Shaping a nanobody against Helicobacter GTP cyclohydrolase

The target, GTP cyclohydrolase from Helicobacter, or possibly one domain of it: MNKLFLIKITYIKPIEIVEKIRPMHRDYLKEGYKNKLLLLSGPHKEYNNKLGGIIIGKFKDMAQADNFAKNDPFYLNQTATYEIIEFEAVLFDNTLEKLFCNE

The starting binder, a 121-residue nanobody: QVQLVESGGGLVQAGGSLRLSCAASGFTISKTMMHWYRQAPGKEREWVAAITVGGDLTHYADSVKGRFTISRDNAKNTVYLQMNSLKPEDTAVYYCNVALEETTFTFKDYWGQGTQVTVSS

Folding the sequences together gives this model.
Amino acid sequence: MNKLFLIKITYIKPIEIVEKIRPMHRDYLKEGYKNKLLLLSGPHKEYNNKLGGIIIGKFKDMAQADNFAKNDPFYLNQTATYEIIEFEAVLFDNTLEKLFCNE
Amino acid sequence: QVQLVESGGGLVQAGGSLRLSCAASGFTISKTMMHWYRQAPGKEREWVAAITVGGDLTHYADSVKGRFTISRDNAKNTVYLQMNSLKPEDTAVYYCNVALEETTFTFKDYWGQGTQVTVSS
């Protein structure tokens, strides 16, 4: 059974470098959606003077989530750091039930 | 031990050219994104150029685009910055930089000591 993970990306390079890598990152995420690993992703608003993004995905375990992050172009080019948190969908809108409860 | 050593700086007339070198040891440059930064007197350090991991994709700050070229020689573990059509505003100490993973998902920046470039009018 696949589990839910939040992956929080925090940029550690200047924004102009992040913008150069972002197209490759987005292409990589498109493959994650095609492989049915990702549910939702996007850049977050500035928080604690830092920029970054959030990814919500379904992975078998933490090891699979870690491996997904380590193949991200932002990781491969030392452009961002990552926090990965497993969580449980205890309460959710009924329209999301199929996404969280399959498998 | 990780070390970056810049060389090739000097005094040059406006319109001239210089080639900077950054010799790296303690890690493999082909597996990292490599950067050049510069710092003019009284100013903050600013990013100049980068070359991506695993390829020859290169990126430049607007102020140097079309004049500077970053490259690398993986066999020599060395990064270069070819600087053409130099202007007095390019006067700065130039630094080579890499971020290497210290623990899972944490990176530490390494810097060289820098090489001085002075462009006279």

The target site has a helical stretch carrying I17, K20, I21 and M24, beside a loop with I12, K13 and P14. It continues across A69, K70, Y75, N77 and Q78 to strand residues T81, Y82 and I84. The binder's CDR1 and CDR2 start out around target I17 and N77, while CDR3 reaches toward the strands. Numbering is sequential along each chain, not by an antibody scheme.

All structures and outcomes here are computed, and none has been confirmed by experiment. Each trial changes the reference, the best binder so far, beginning with the starting sequence.

The first trial changes M to S at position 33, H to D at position 35 and T to Q at position 104, and is predicted to impair binding. No reliable complex emerges. Binder M33 and H35 both rest on target I17, so small polar replacements plausibly leave that hydrophobic side chain poorly covered.

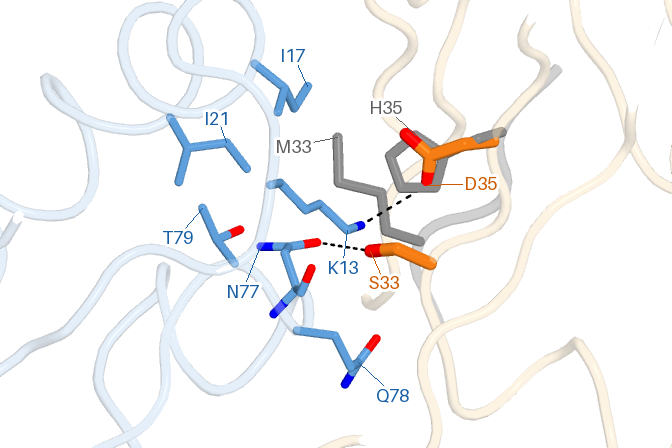
M to S at position 33 and H to D at position 35 near target I17, I21 and N77, with old side chains gray, new ones orange and target residues blue. Each close-up shows one of several predicted models, with close polar atoms joined by dashes; a bond that most other predictions lack is treated as absent in the text.

Changing F to R at position 105 and F to D at position 107 scores below the reference. The model cannot place this variant convincingly. Binder F105 lies among target A69, K70, Y75, Y82 and I84, and F107 against I12, Y75 and Q78. Burying charges on these largely nonpolar surfaces is probably costly.

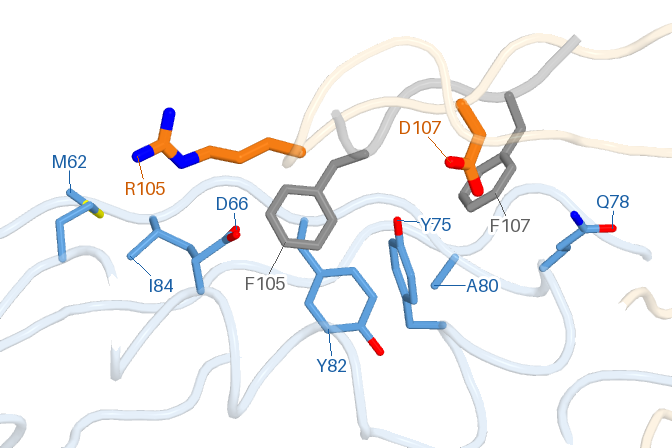
F to R at position 105 and F to D at position 107, with target Y75, Q78, Y82 and I84.

Next come F to L at position 105, T to I at position 106 and D to E at position 109, together predicted to improve binding greatly. Binder L105 occupies the same pocket as the phenylalanine, but its backbone hydrogen bond goes to the backbone of target Y82 instead of to T81. Binder I106 packs against target T81, and E109 preserves the salt bridge to K13. Elsewhere, binder H35, Y37 and N97 gain contacts around target K13 and P14, while V53 leaves N77. CDR3 may be better seated, though no single change can be credited. This becomes the reference.

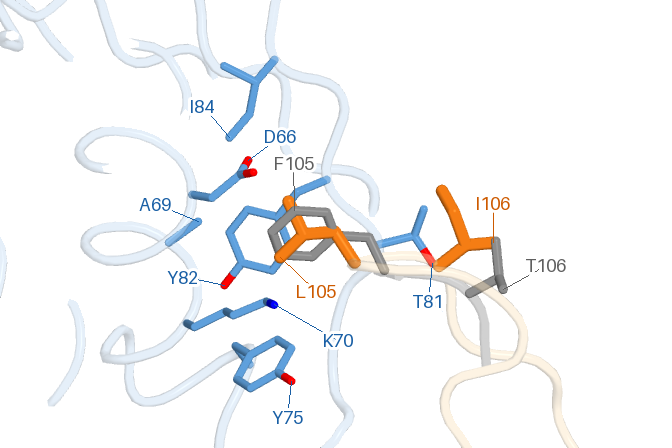
F to L at position 105 and T to I at position 106, with target Y75, T81, Y82 and I84.

With M to Q at position 33, H to E at position 59 and L to V at position 105, the binder is much less likely to bind, by the model. Its placement is uncertain. Valine may be too short for the pocket by target Y82, and binder H59's packing against target K20 is disturbed at the same time.

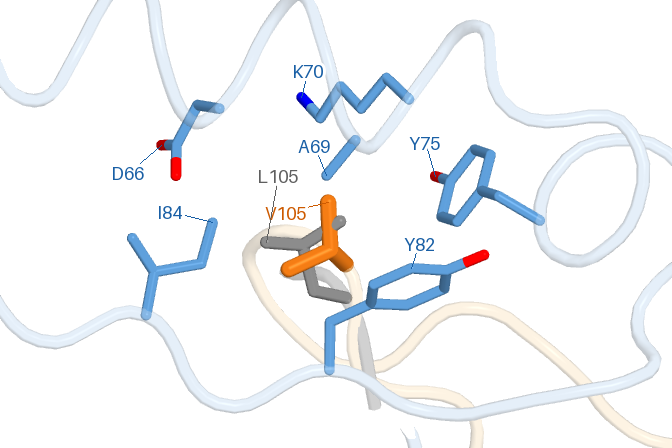
L to V at position 105, with target A69, Y75, Y82 and I84.

The combination of T to L at position 32, A to V at position 50 and N to D at position 97 scores about level with the reference. Binder L32 and V50 make fuller contact with target Q78 and I17, respectively, and D97 turns a hydrogen bond to K13 into a salt bridge. Added contacts need not bring a net gain, and the changes are not kept.

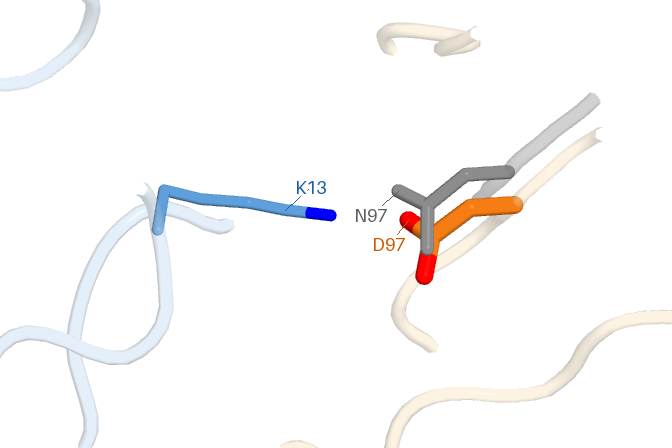
N to D at position 97, beside target K13.

Changing V to T at position 98, L to A at position 105 and E to Q at position 109 is strongly disfavored by the calculation. There is no dependable structure, but alanine would leave the leucine's pocket mostly empty, and glutamine cannot keep the salt bridge to target K13.

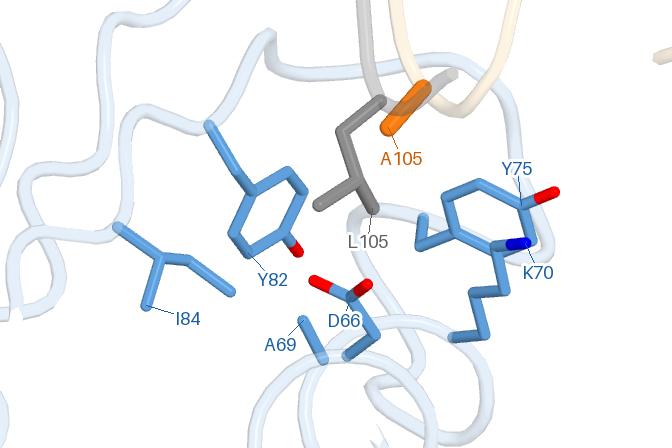
L to A at position 105, laid onto the reference pose, with target Y75, Y82 and I84.

A variant with T to V at position 32, M to I at position 33 and L to R at position 105 scores below the reference. Binder V32 meets target Q78, and I33 meets I17 and N77. Binder R105 keeps most pocket contacts and forms a salt bridge with target D66, but loses A69. The bridge may not repay the cost of partly burying a charge.

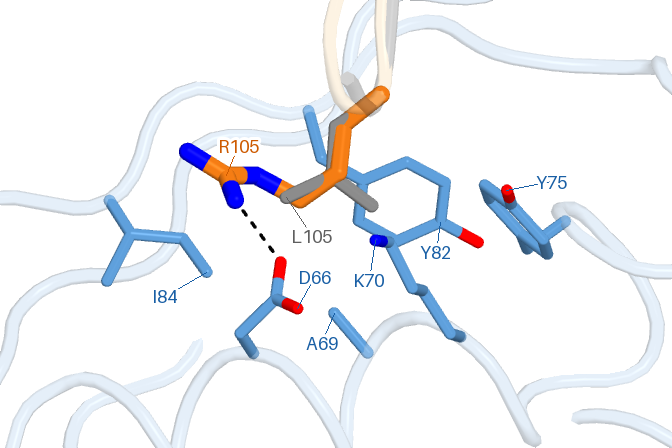
L to R at position 105, with target D66, A69, Y75 and Y82.

M to A at position 33, T to P at position 104 and I to T at position 106 are together predicted to impair binding. Binder A33 keeps the backbone hydrogen bond to target Q78 and touches N77, and T106 still contacts T81. However, proline removes binder T104's hydrogen bond to target K70, L105 loses A69, and F107 loses its backbone bond to T81. A loosened CDR3 seems to outweigh new CDR2 contacts with target L76 and N77.

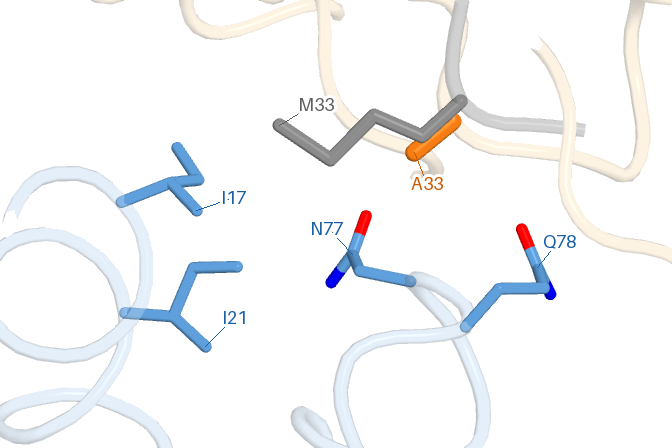
M to A at position 33, with target I17, I21, N77 and Q78.

The calculation disfavors the pairing of A to N at position 99 with F to L at position 107. Binder N99 gains packing on target I12 and a hydrogen bond to K13. L107 keeps the ring's neighbors but loses the backbone bond to target T81, and binder E101, T104 and I106 also shed contacts. The aromatic ring may help hold the whole loop in place.

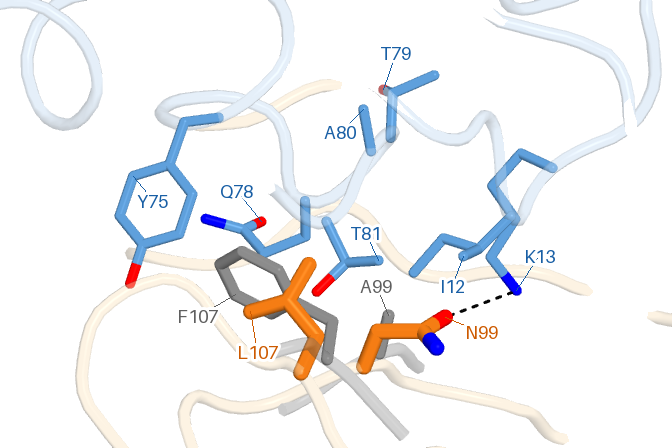
F to L at position 107 and A to N at position 99, with target I12, K13, Y75 and T81.

Returning L to F at position 105 while changing F to R at position 107 scores far below the reference. The binder has no well-defined placement. The starting design binds in the model with F105, so suspicion falls more on the arginine, which replaces the ring against target I12 and Y75.

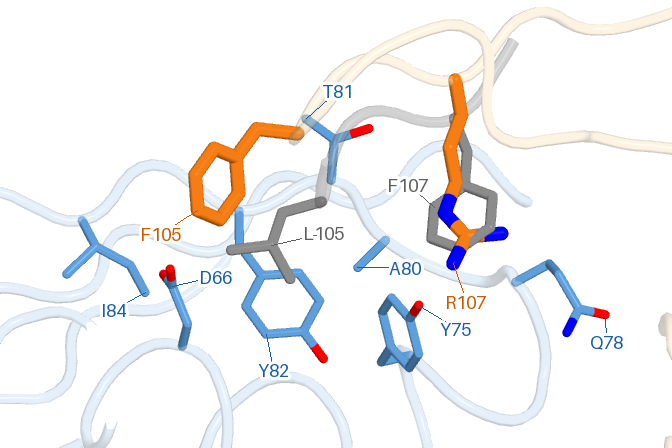
L to F at position 105 and F to R at position 107, laid onto the reference pose, with target Y75, Q78 and Y82.

Changing E to H at position 101, I to Y at position 106 and F to W at position 107 is predicted to impair binding severely. No trustworthy complex results. Binder E101's hydrogen bond to target Y75 is put at risk, and the larger rings may crowd the surface around T81.

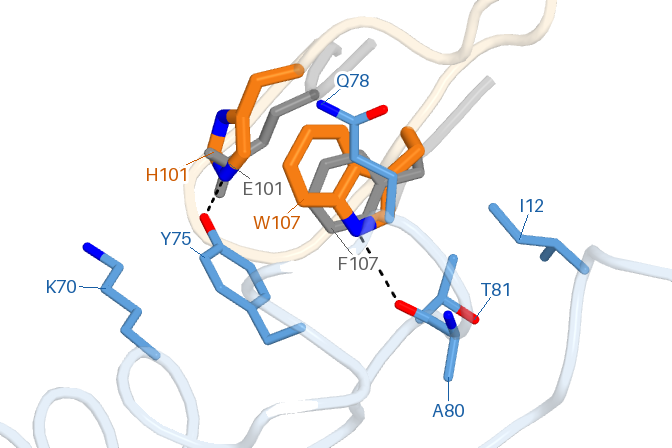
F to W at position 107 and E to H at position 101, with target I12, Y75 and Q78.

I to V at position 29, T to V at position 32 and E to V at position 102 make a variant that is favored by the calculation. Binder V32 packs against target Q78, which threonine only grazed, while positions 29 and 102 have no persistent target contact before or after. Since leucine at 32 made that contact earlier without a net gain, the contacts do not fully explain this result. All three changes enter the reference.

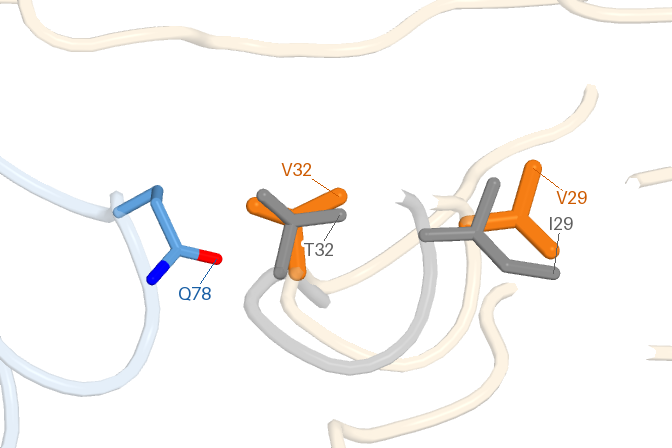
T to V at position 32 and I to V at position 29, with target Q78.

With H to D at position 59, N to L at position 97 and I to T at position 106, the score falls far below the reference. The model finds no convincing arrangement. Aspartate would give up binder H59's packing on target I17 and K20 while bringing a like charge toward E16, and leucine's side chain cannot hydrogen-bond to K13.

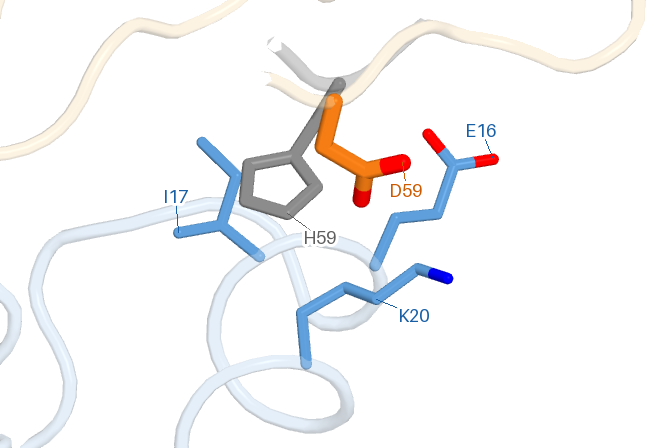
H to D at position 59, with target E16, I17 and K20.

Changing A to L at position 99, T to P at position 104 and L to D at position 105 leaves the binder far less likely to bind, by the model. Its position is unresolved. Aspartate would sit in a mostly hydrophobic pocket beside acidic target D66, and proline again forfeits the hydrogen bond to K70.

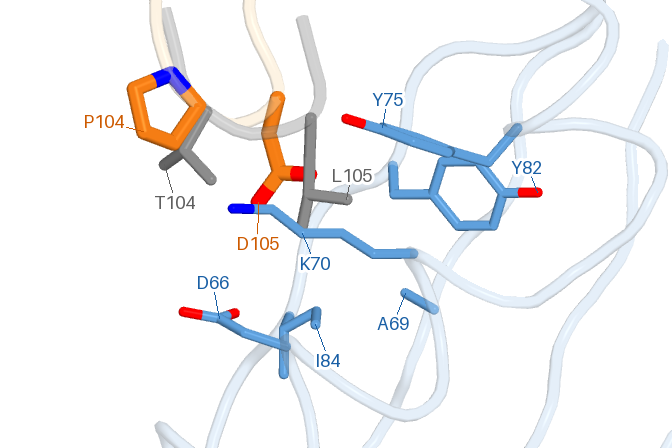
L to D at position 105 and T to P at position 104, laid onto the reference pose, with target D66, K70 and Y82.

M to A at position 33 with T to L at position 52 is predicted to improve binding. Binder A33 trades contact with target I17 for N77 and keeps its backbone bond to Q78. L52 reaches target I21 and N77, where threonine had no lasting partner. Binder A50 now meets target I17, V53 hydrogen-bonds to N77 and L57 contacts M24. Alanine appeared earlier in a lower-scoring variant, so its value here may lie in making room for leucine. The pair is carried forward.

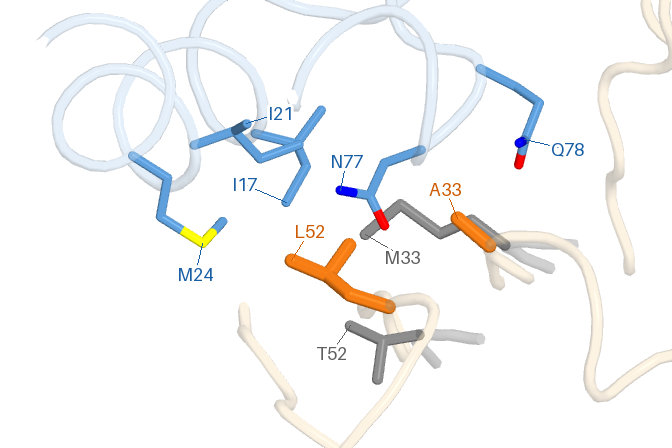
M to A at position 33 and T to L at position 52, with target I17, I21, M24 and N77.

The set of A to E at position 33, N to D at position 97 and F to A at position 107 is heavily disfavored by the calculation. No credible complex forms. D97 was tolerated before, so likelier causes are the missing ring against target I12 and Y75 and a charge crowded beside N77.

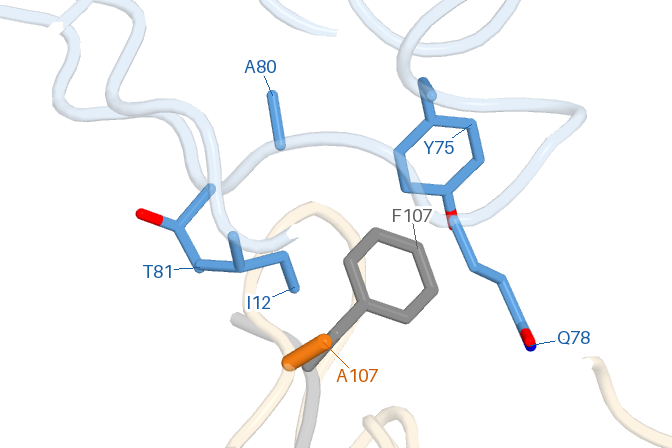
F to A at position 107, with target I12, Y75 and Q78.

Changing L to F at position 57, A to D at position 99 and E to V at position 101 scores below the reference. Binder D99 gains a salt bridge to target K13, but F57 leaves M24, and V101 packs on Y75 and Q78 without the former hydrogen bond. Binder T104 gains contacts as L105 loses target K70 and Y75, suggesting that the leucine has partly slipped from its pocket.

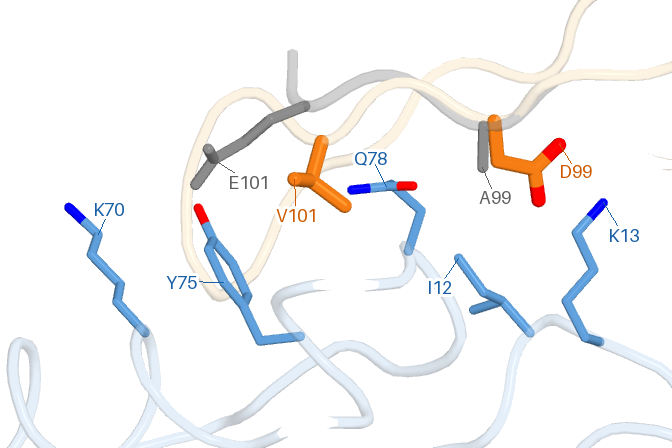
E to V at position 101 and A to D at position 99, with target I12, K13, Y75 and Q78.

N to L at position 97 and I to G at position 106 are predicted to impair binding sharply. Binder L97 loses the hydrogen bond to target K13, G106 hardly reaches T81, and contacts with target P14, I17 and M24 are lost elsewhere. Glycine's flexibility may also unsettle the backbone between binder L105 and F107.

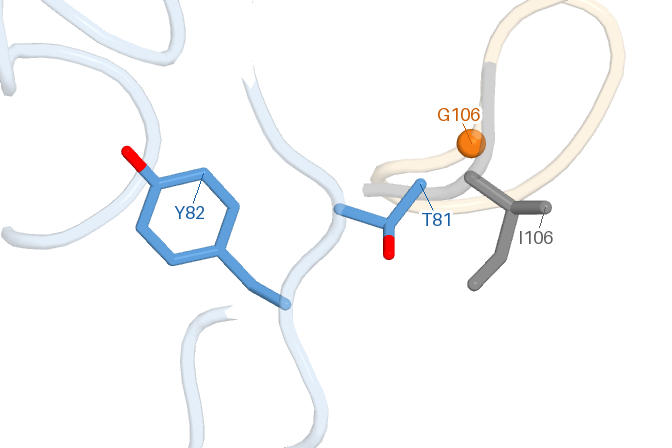
I to G at position 106, with target T81 and Y82.

The best design is the reference that took on A33 and L52. It scores far above the start, with a confidently modelled interface: QVQLVESGGGLVQAGGSLRLSCAASGFTVSKVAMHWYRQAPGKEREWVAAILVGGDLTHYADSVKGRFTISRDNAKNTVYLQMNSLKPEDTAVYYCNVALEVTTLIFKEYWGQGTQVTVSS

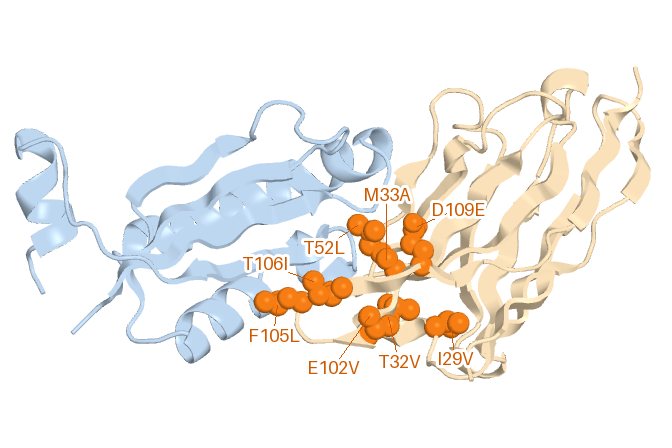
The final complex, with the target pale blue, the binder pale orange and side chains that differ from the start as orange spheres.

The predictions favor a hydrophobic CDR3 segment laid along the target's strand. Binder position 105 does best with leucine in the pocket by target Y75, Y82 and I84, position 106 with isoleucine against T81, and position 107 with phenylalanine against I12 and Y75. Backbone hydrogen bonds to target Y82 and T81 secure this segment. Around it, the model favors polar partners: binder N97 and E109 for target K13, E101 for Y75 and T104 for K70. On the helical side it favors a small binder residue at 33 with leucine at 52, valine at 32, and retention of H35, W47, L57 and H59 over target I17 and its neighbors.

Since changes came in groups, these preferences are inferences. The calculation argues against charged or undersized side chains at binder position 105, replacing F107, proline at 104, leucine at 97 and acids at 59. It also gives little reason to trade established packing for an extra salt bridge.